# Designing a minibinder against a putative pre-16S rRNA nuclease

The target is a putative pre-16S rRNA nuclease from a Candidatus Aminicenantes bacterium, possibly just one domain of the protein. The binding site spans helices near its C-terminus, their connecting loop and a nearby strand.

Target sequence: MDQPRLRKISEEKKVFSSKPLTRILAIDYGEKWIGLAVSDPLQLTAQPLGTHLLGTEEENRLFFADLLKKYEVSLIVIGWPLKMNGQPGNQANLVEKFAQWLKNNFGLPVVLWDERLTTRQAQALLQEQKIKAIKGKKIEHTLVAVLLLEAFLERKKLDESAP

Starting binder, 64 residues: QEELEELISLFESVYEANGGKVTRTSFALFRFLKFAFPNLADDLTAFFKKNYGLNFDDDFDDFQ

Predicted structure:
């Protein structure tokens, strides 16, 4: 049942890695605004990129084409807003469609990140109105994208060090 | 201004919840604060260094 999928990288004889450096893009999807964060090329930290207003399909395609190229993105993570009972609602369905659109247009893997995998601190931020001053504002989307990327990177690091 | 104060308070609550230690989430919130208030970036840097001992030798701060 358990398989050694985590030890795919066995290039330890290379002191200086020759593998391409790529970044992970995180998206907090909203119907009008999306929040964006990107990792460093070593995939260690999350950096805010800002908020983007979704436009026509063509405008969105051009935006992502440029963004994914500029940052050399190899993986996209999107927050998956499951309801409190763990079931997908309308927003989760929209995220799933958006993820498929990204995959179809750019051929990159897209991960739907379950908010319940977020650290306790980030989860409190995502679930509560503790940030009332920025709630509903464009900048909130950027903060959410940063936090979900941090949670994803933390989980990725733990998985890489698991036996 | 209210946004700034709320975000600083958020940083502080994360800091307190971690037993008075700076964590990766703390650094992420600091980077976000500098992004959100770029005109205050130096002031924020000095504030967090003085009050929380934050180290800014993260070589990933400058993507461009």

All structures and effects on binding here are computed, and should be read as plausible estimates rather than measurements.

Initially, the binder's first helix lies against the target loop around Ala133, while its second reaches the strand around Pro48 and the helical surface from Ile139 to Glu154. Each step makes several replacements in the reference, the best binder so far.

## 1. Positions 6, 46 and 60

Introducing Glu6Ala, Ala46Val and Phe60Asp is predicted to leave binding intact. Binder residue 6 loses its hydrogen bonds to the backbone of target Lys132 and Ala133, residue 60 leaves target Asp40, and residue 46 stays outside the interface. A new hydrogen bond from binder Ser13 to target Lys130 may compensate. The starting binder remains the reference.

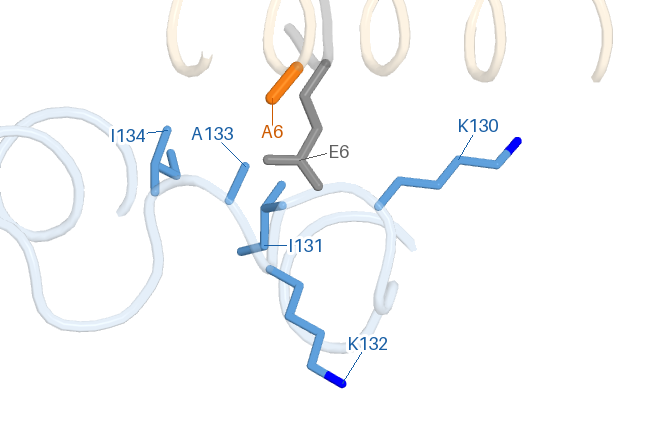
Glu6Ala near target Lys130 to Ile134, with the old side chain gray, the new one orange and target residues blue. The close-ups each come from a single predicted structure, whose polar contacts are dashed; the text counts only contacts that most of the models share.

## 2. Positions 6, 10, 14 and 32

In this model, Glu6Gln, Leu10Ala, Val14Ala and Phe32Tyr appear to leave the binder worse at binding. The pose shifts, Gln6 lacks the old backbone hydrogen bonds, and the short Ala10 only grazes target Leu125. Binder Tyr32 hydrogen-bonds to target Glu140 but gives up packing on Ile139. Lost hydrophobic contact is a plausible cause, and the set is dropped.

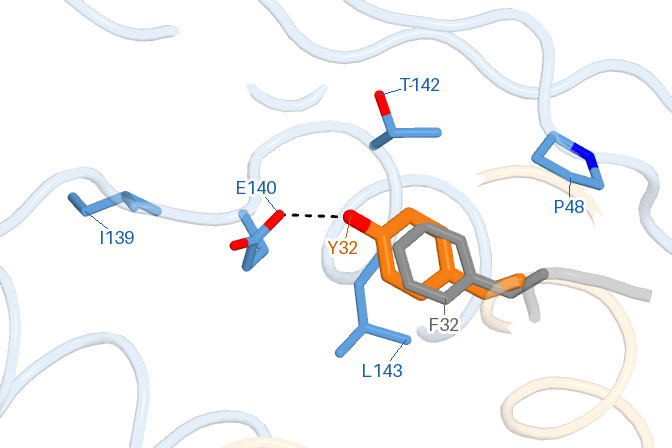
Phe32Tyr with target Pro48, Ile139, Glu140, Thr142 and Leu143.

## 3. Positions 31 and 36

The variant with Arg31Asp and Ala36Met shows a predicted loss of affinity and is discarded. Binder Arg31 normally rests on target Thr45, hydrogen-bonds to the Ala46 backbone and pairs with Glu150. Aspartate is shorter and could repel that glutamate, while Met36 might crowd target Ile139. The variant cannot be placed reliably, so both explanations are tentative.

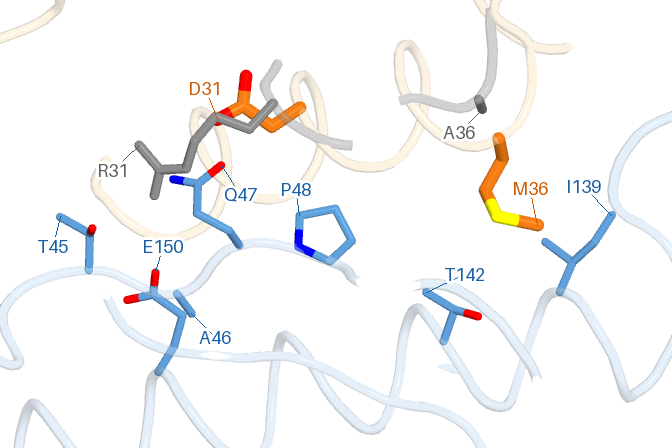
Arg31Asp and Ala36Met with target Thr45, Ala46, Ile139 and Glu150.

## 4. Positions 21 and 60

When Lys21Arg and Phe60Leu enter the reference, modelled binding is essentially unchanged. Binder residue 21 has no stable target contact either way, and Leu60 loses the contact with target Asp40, which therefore seems dispensable. Neither replacement is kept.

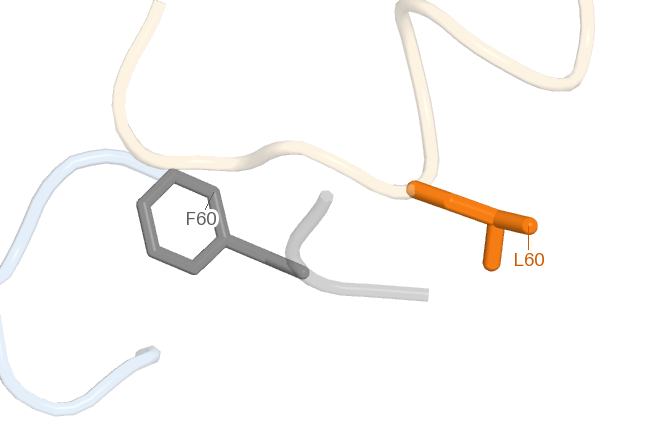
Phe60Leu, with the old binder overlaid on the new pose and no target residue close enough to draw.

## 5. Positions 24 and 54

Introducing Arg24Ser and Leu54Ser is predicted to raise binding. Binder Arg24 had bonded to the backbone of target Leu44 and formed a salt bridge with Glu150. Serine instead hydrogen-bonds to both Glu150 and Glu154, and the backbone of binder Thr25 also bonds to Glu150, although Arg31 loses its salt bridge there.

A small side chain may let these carboxylates approach the start of the binder's helix, where backbone NH groups are free. Residue 54 has no lasting target contact, but its contribution cannot be excluded. This variant becomes the reference.

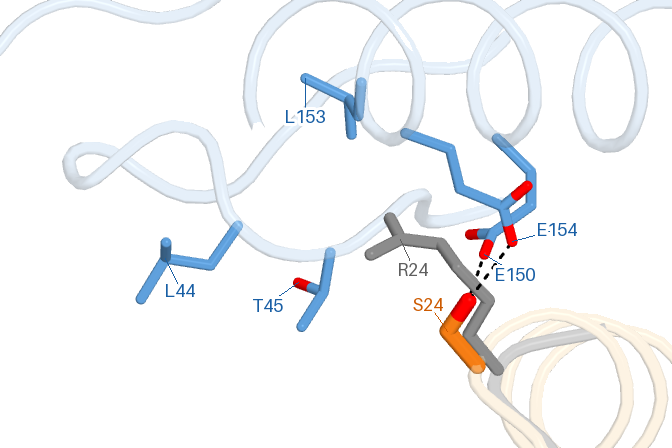
Arg24Ser with target Leu44, Glu150 and Glu154.

## 6. Positions 24 and 60

In this model, Ser24Tyr and Phe60Leu appear to make binding much weaker. Binder Tyr24 lies against target Leu44, Thr45 and Lys157, without either glutamate hydrogen bond. Since Phe60Leu was tolerated in step 4, the bulky tyrosine is the likelier cause. The reference stands.

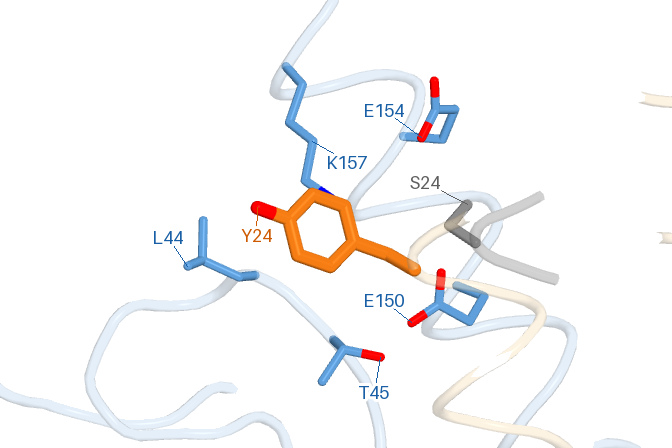
Ser24Tyr with target Leu44, Thr45, Glu150, Glu154 and Lys157.

## 7. Positions 18 and 47

The variant with Asn18Gln and Phe47Tyr has about the same predicted affinity as the reference. Either amide at binder position 18 only brushes target Gln121, and residue 47 stays off the interface. Binder Ala17 gains packing and a backbone hydrogen bond with Gln121, to no evident benefit. Neither replacement is retained.

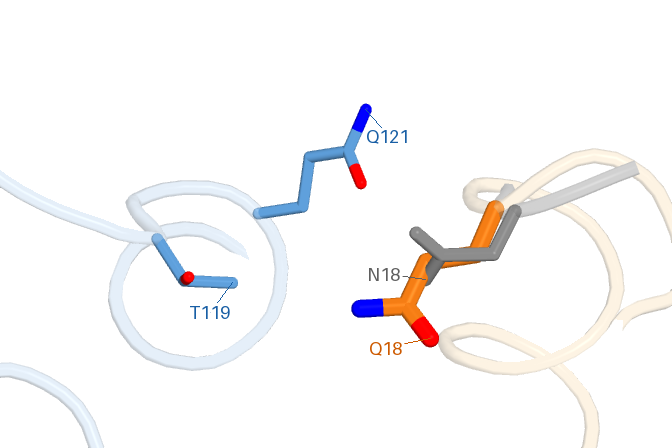
Asn18Gln with target Thr119 and Gln121.

## 8. Positions 12 and 24

When Glu12Lys and Ser24Arg are introduced, predicted binding is weakened. Binder Arg24 and Arg31 regain their salt bridges to target Glu150, but the hydrogen bonds from Ser24 and the Thr25 backbone disappear. With residue 12 outside the interface, this suggests that the compact hydrogen-bond network is worth more than the charge pairs. Serine stays.

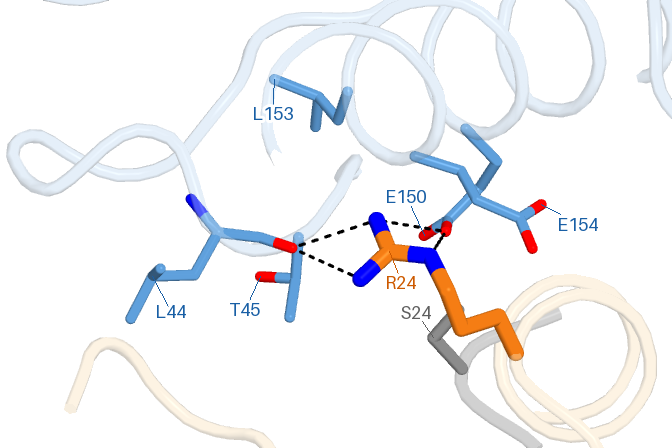
Ser24Arg with target Leu44, Glu150 and Glu154.

## 9. Positions 32 and 35

Introducing Phe32Tyr and Phe35Leu is expected to lower binding sharply, and no dependable pose emerges. In the reference, binder Phe32 covers target Ile139, Thr142 and Leu143, while Phe35 lies across Pro48, Leu49 and Gly50. Adding a hydroxyl to one ring and removing the other plausibly spoils this largely nonpolar fit. Both phenylalanines stay.

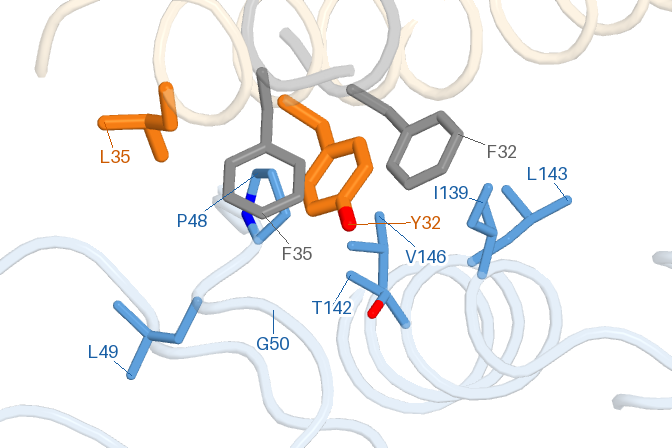
Phe32Tyr and Phe35Leu with target Pro48 to Gly50, Ile139, Thr142 and Leu143.

## 10. Positions 7 and 31

In this model, Leu7Val and Arg31Tyr appear to leave the binder far worse at binding. Binder Tyr31 packs against target Thr45 and Gln47 but lacks arginine's hydrogen bond to the Ala46 backbone. Val7 loses leucine's light contact with target Ile134 and Leu143, and the pose shifts. Either loss could matter, and neither replacement is kept.

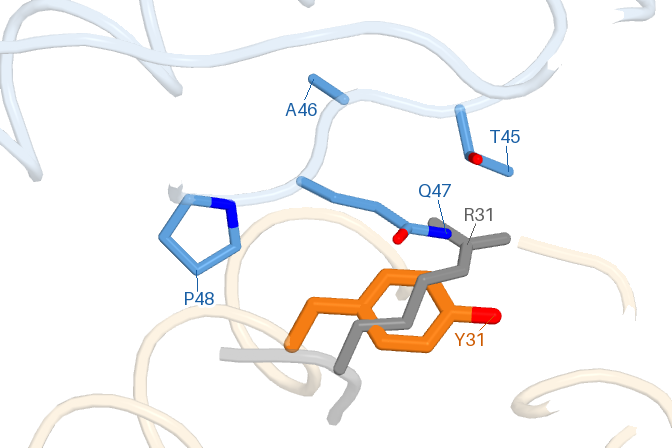
Arg31Tyr with target Thr45 to Pro48.

## 11. Positions 25, 60 and 63

The variant with Thr25Tyr, Phe60Asn and Phe63Leu is predicted to match the reference in affinity. Binder Tyr25 spreads over target Gln121, Ala122, Leu125 and Ala151 and hydrogen-bonds to Glu154, but the backbone bond to Glu150 goes. Asn60 adds a backbone bond to target Gln47, while residue 63 remains marginal. More contact brings no clear advantage, so the reference holds.

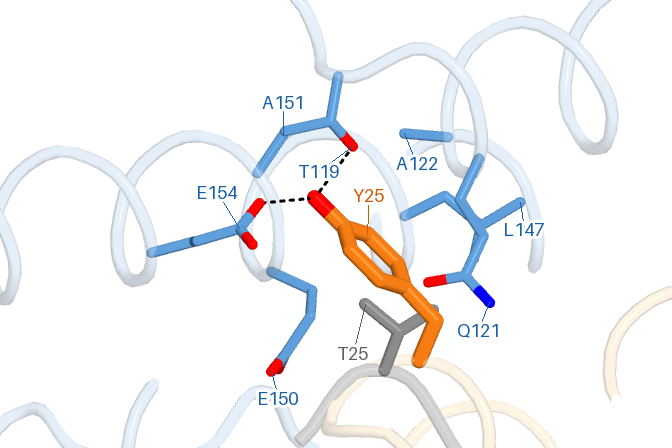
Thr25Tyr with target Gln121, Ala122, Glu150, Ala151 and Glu154.

## 12. Positions 3, 6, 13 and 62

When Glu3Asp, Glu6Ala, Ser13Ala and Asp62Leu are introduced, modelled binding improves. Binder Asp3 trades a salt bridge with target Lys137 for hydrogen bonds to the backbone of Lys135 and Gly136, a role that suits a short carboxylate. Ala6 and Ala13 sit against target Ala133 and Lys130, while Leu62 makes no persistent contact.

The pose shifts, bringing binder Leu7 onto target Leu143 and moving Leu10 from Leu125 to Gln127. This reseating may explain the gain, though no single replacement can be credited. All four carry forward.

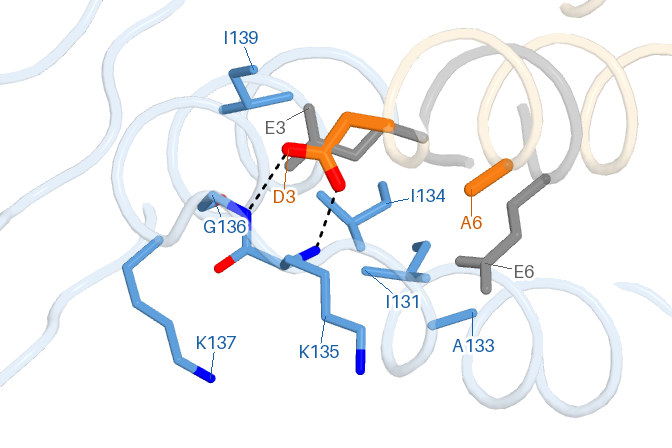
Glu3Asp and Glu6Ala with target Ala133 to Lys137 and Ile139.

## 13. Positions 9 and 29

Introducing Ser9Asp and Leu29Ile is predicted to leave binding about the same. Binder residue 9 loses its hydrogen bond to target Lys130, and residue 29 eases away from target Leu147. Neither contact appears essential, and the reference is unchanged.

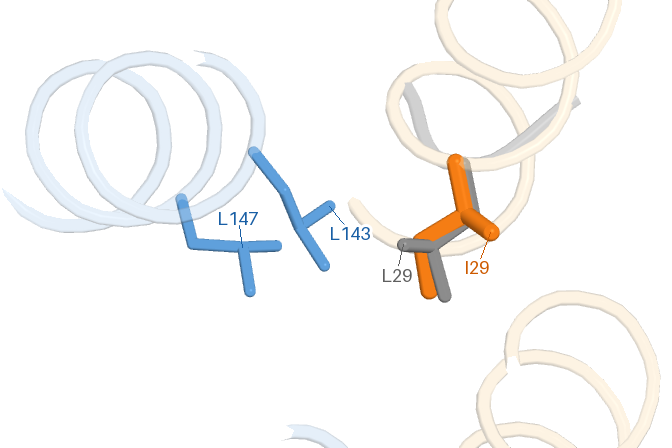
Leu29Ile with target Leu143 and Leu147.

## 14. Positions 9, 10, 28 and 32

In this model, Ser9Asp, Leu10Ser, Ala28Ile and Phe32Tyr appear to weaken binding greatly. Binder Ser10 abandons leucine's packing on target Gln127, Lys130 and Leu143. Ile28 adds bulk against target Leu147 and Glu150, and Tyr32 bonds to the Ile139 backbone but leaves Pro48. The pose shifts and binder Asp3 loses its loop hydrogen bonds. The set is dropped, with the previously tolerated Ser9Asp the least likely culprit.

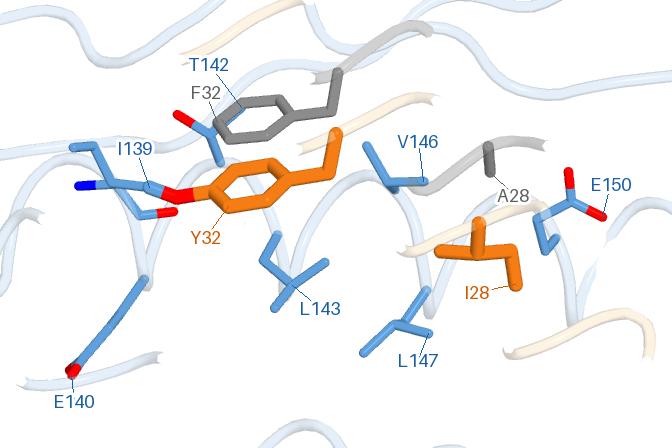
Phe32Tyr and Ala28Ile with target Ile139, Leu143, Leu147 and Glu150.

## 15. Positions 3, 7, 14 and 31

The variant with Asp3Glu, Leu7Ile, Val14Ala and Arg31Gln shows a large predicted affinity loss. Binder Glu3 returns to target Lys137 at the expense of the loop backbone bonds. Ile7 leaves target Ile134 and Leu143, Ala14 leaves Gln127, and Gln31 no longer bonds to Ala46. Both helices lose contacts as the pose shifts, so the cause may be shared. Nothing carries forward.

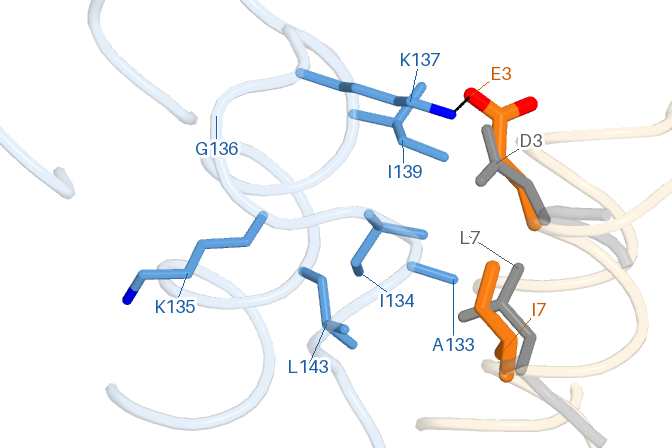
Asp3Glu and Leu7Ile with target Ile134 to Lys137 and Leu143.

## 16. Positions 6, 7, 32 and 63

When Ala6Gln, Leu7Ala, Phe32Ile and Phe63Tyr enter the reference, predicted binding falls steeply. Binder Ile32 keeps much of the ring's packing, and residue 63 stays clear of the target. However, Ala7 loses target Leu143, Gln6 moves from Ala133 to Ile134, and Asp3 loses its backbone bonds. Displacement of the first helix may be responsible, and the variant is discarded.

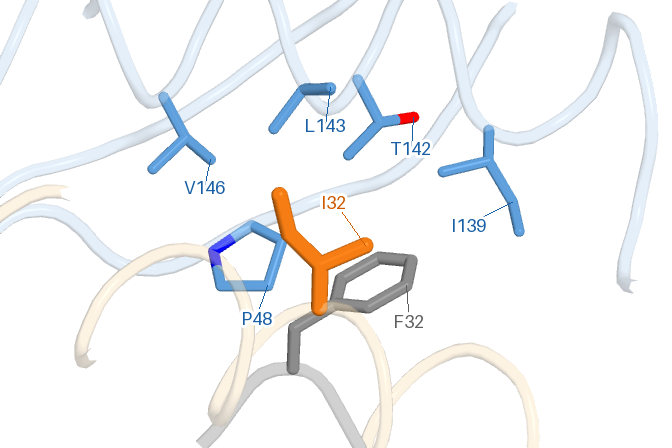
Phe32Ile with target Pro48, Ile139, Thr142, Leu143 and Val146.

## 17. Positions 9, 12 and 29

Introducing Ser9Asp, Glu12Arg and Leu29Ile is predicted to strengthen binding. Binder Asp9 and Ile29 only skim target Lys130 and Leu147, as in step 13. Binder Thr25 gains a hydrogen bond to target Glu154, and Val14 takes over from Ala17 against target Gln123.

Glu12Arg is the only difference from step 13, yet Arg12 has no stable target contact, so direct contacts do not explain its effect. It might steady the helix by pairing with binder Asp9. This variant becomes the reference.

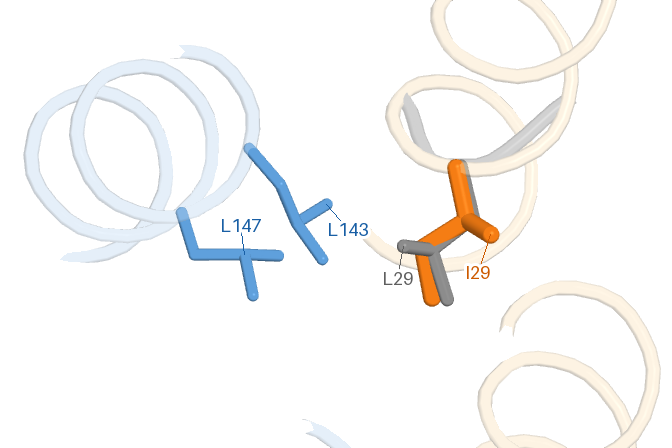
Leu29Ile with target Leu143 and Leu147.

## 18. Positions 14, 18, 28 and 32

In this model, Val14Ile, Asn18Ile, Ala28Glu and Phe32Tyr appear to leave binding far weaker. The binder adopts a different pose: Ile14 meets target Leu143, Ile18 loses the hydrogen bond to Gln123, and Tyr32 bonds to Thr142. Binder Glu28 lies against target Gln47 instead of Glu150, possibly reflecting repulsion between the acids. The reference stands.

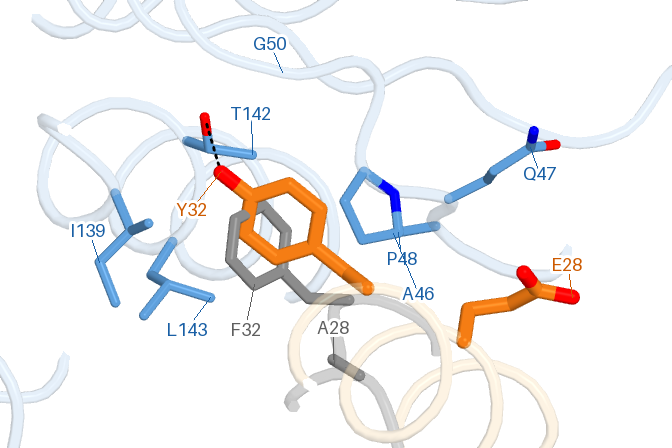
Phe32Tyr and Ala28Glu with target Gln47, Pro48, Ile139, Thr142 and Leu143.

## 19. Positions 3, 5, 24 and 57

The variant with Asp3Glu, Glu5Asp, Ser24Arg and Asp57Ala shows a major drop in predicted affinity. Binder Glu3 loses the bonds to the target loop backbone, Arg24 swaps serine's hydrogen bonds for a salt bridge to target Glu150, and the pose shifts. Residues 5 and 57 remain off the interface, so the two reversions are the likelier causes. None is kept.

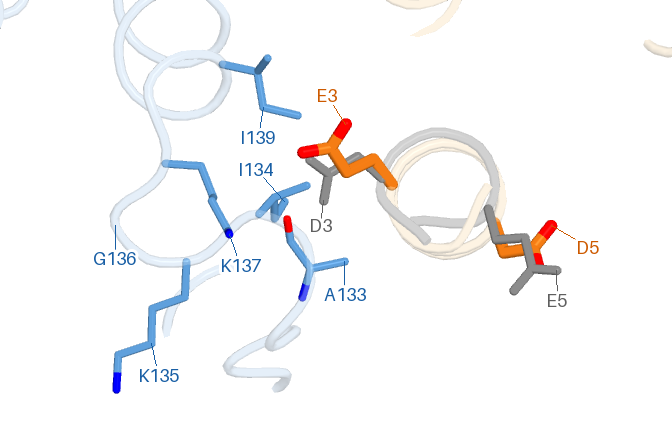
Asp3Glu and Glu5Asp with target Ala133 to Lys137 and Ile139.

## The resulting binder

The best design comes from step 17 and combines the replacements of steps 5, 12 and 17. It has a confidently modelled interface and is predicted to bind far better than the starting binder.

Final sequence: QEDLEALIDLFRAVYEANGGKVTSTSFAIFRFLKFAFPNLADDLTAFFKKNYGSNFDDDFDLFQ

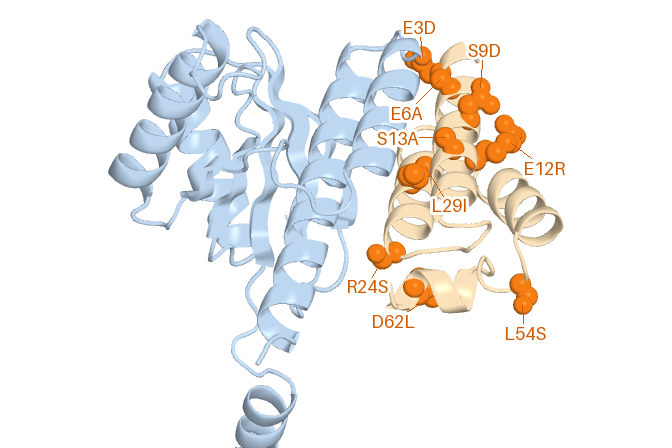
The final complex, with the target pale blue, the binder pale orange and side chains that differ from the start as orange spheres.

## What this target wants

The predictions favor short polar side chains at two binder positions: Asp3 for the backbone of target Lys135 and Gly136, and Ser24, supported by Thr25, for target Glu150 and Glu154. Binder Arg31 supplies a long hydrogen-bond donor for the target's Ala46 backbone.

Between these anchors, they favor nonpolar packing: binder Leu7, Leu10 and Phe32 around target Leu143, and Phe35 over target Pro48 to Gly50. Alanines fit at binder positions 6, 13 and 28, and Arg12 appears to help indirectly.

The models argue against lengthening residue 3, enlarging 24 or 28, shrinking 7 or 10, and replacing Arg31 or either interface phenylalanine, particularly with tyrosine at 32. These warnings all come from combined replacements, so individual effects remain uncertain. Extra salt bridges or broader contact alone are no assurance of better predicted binding.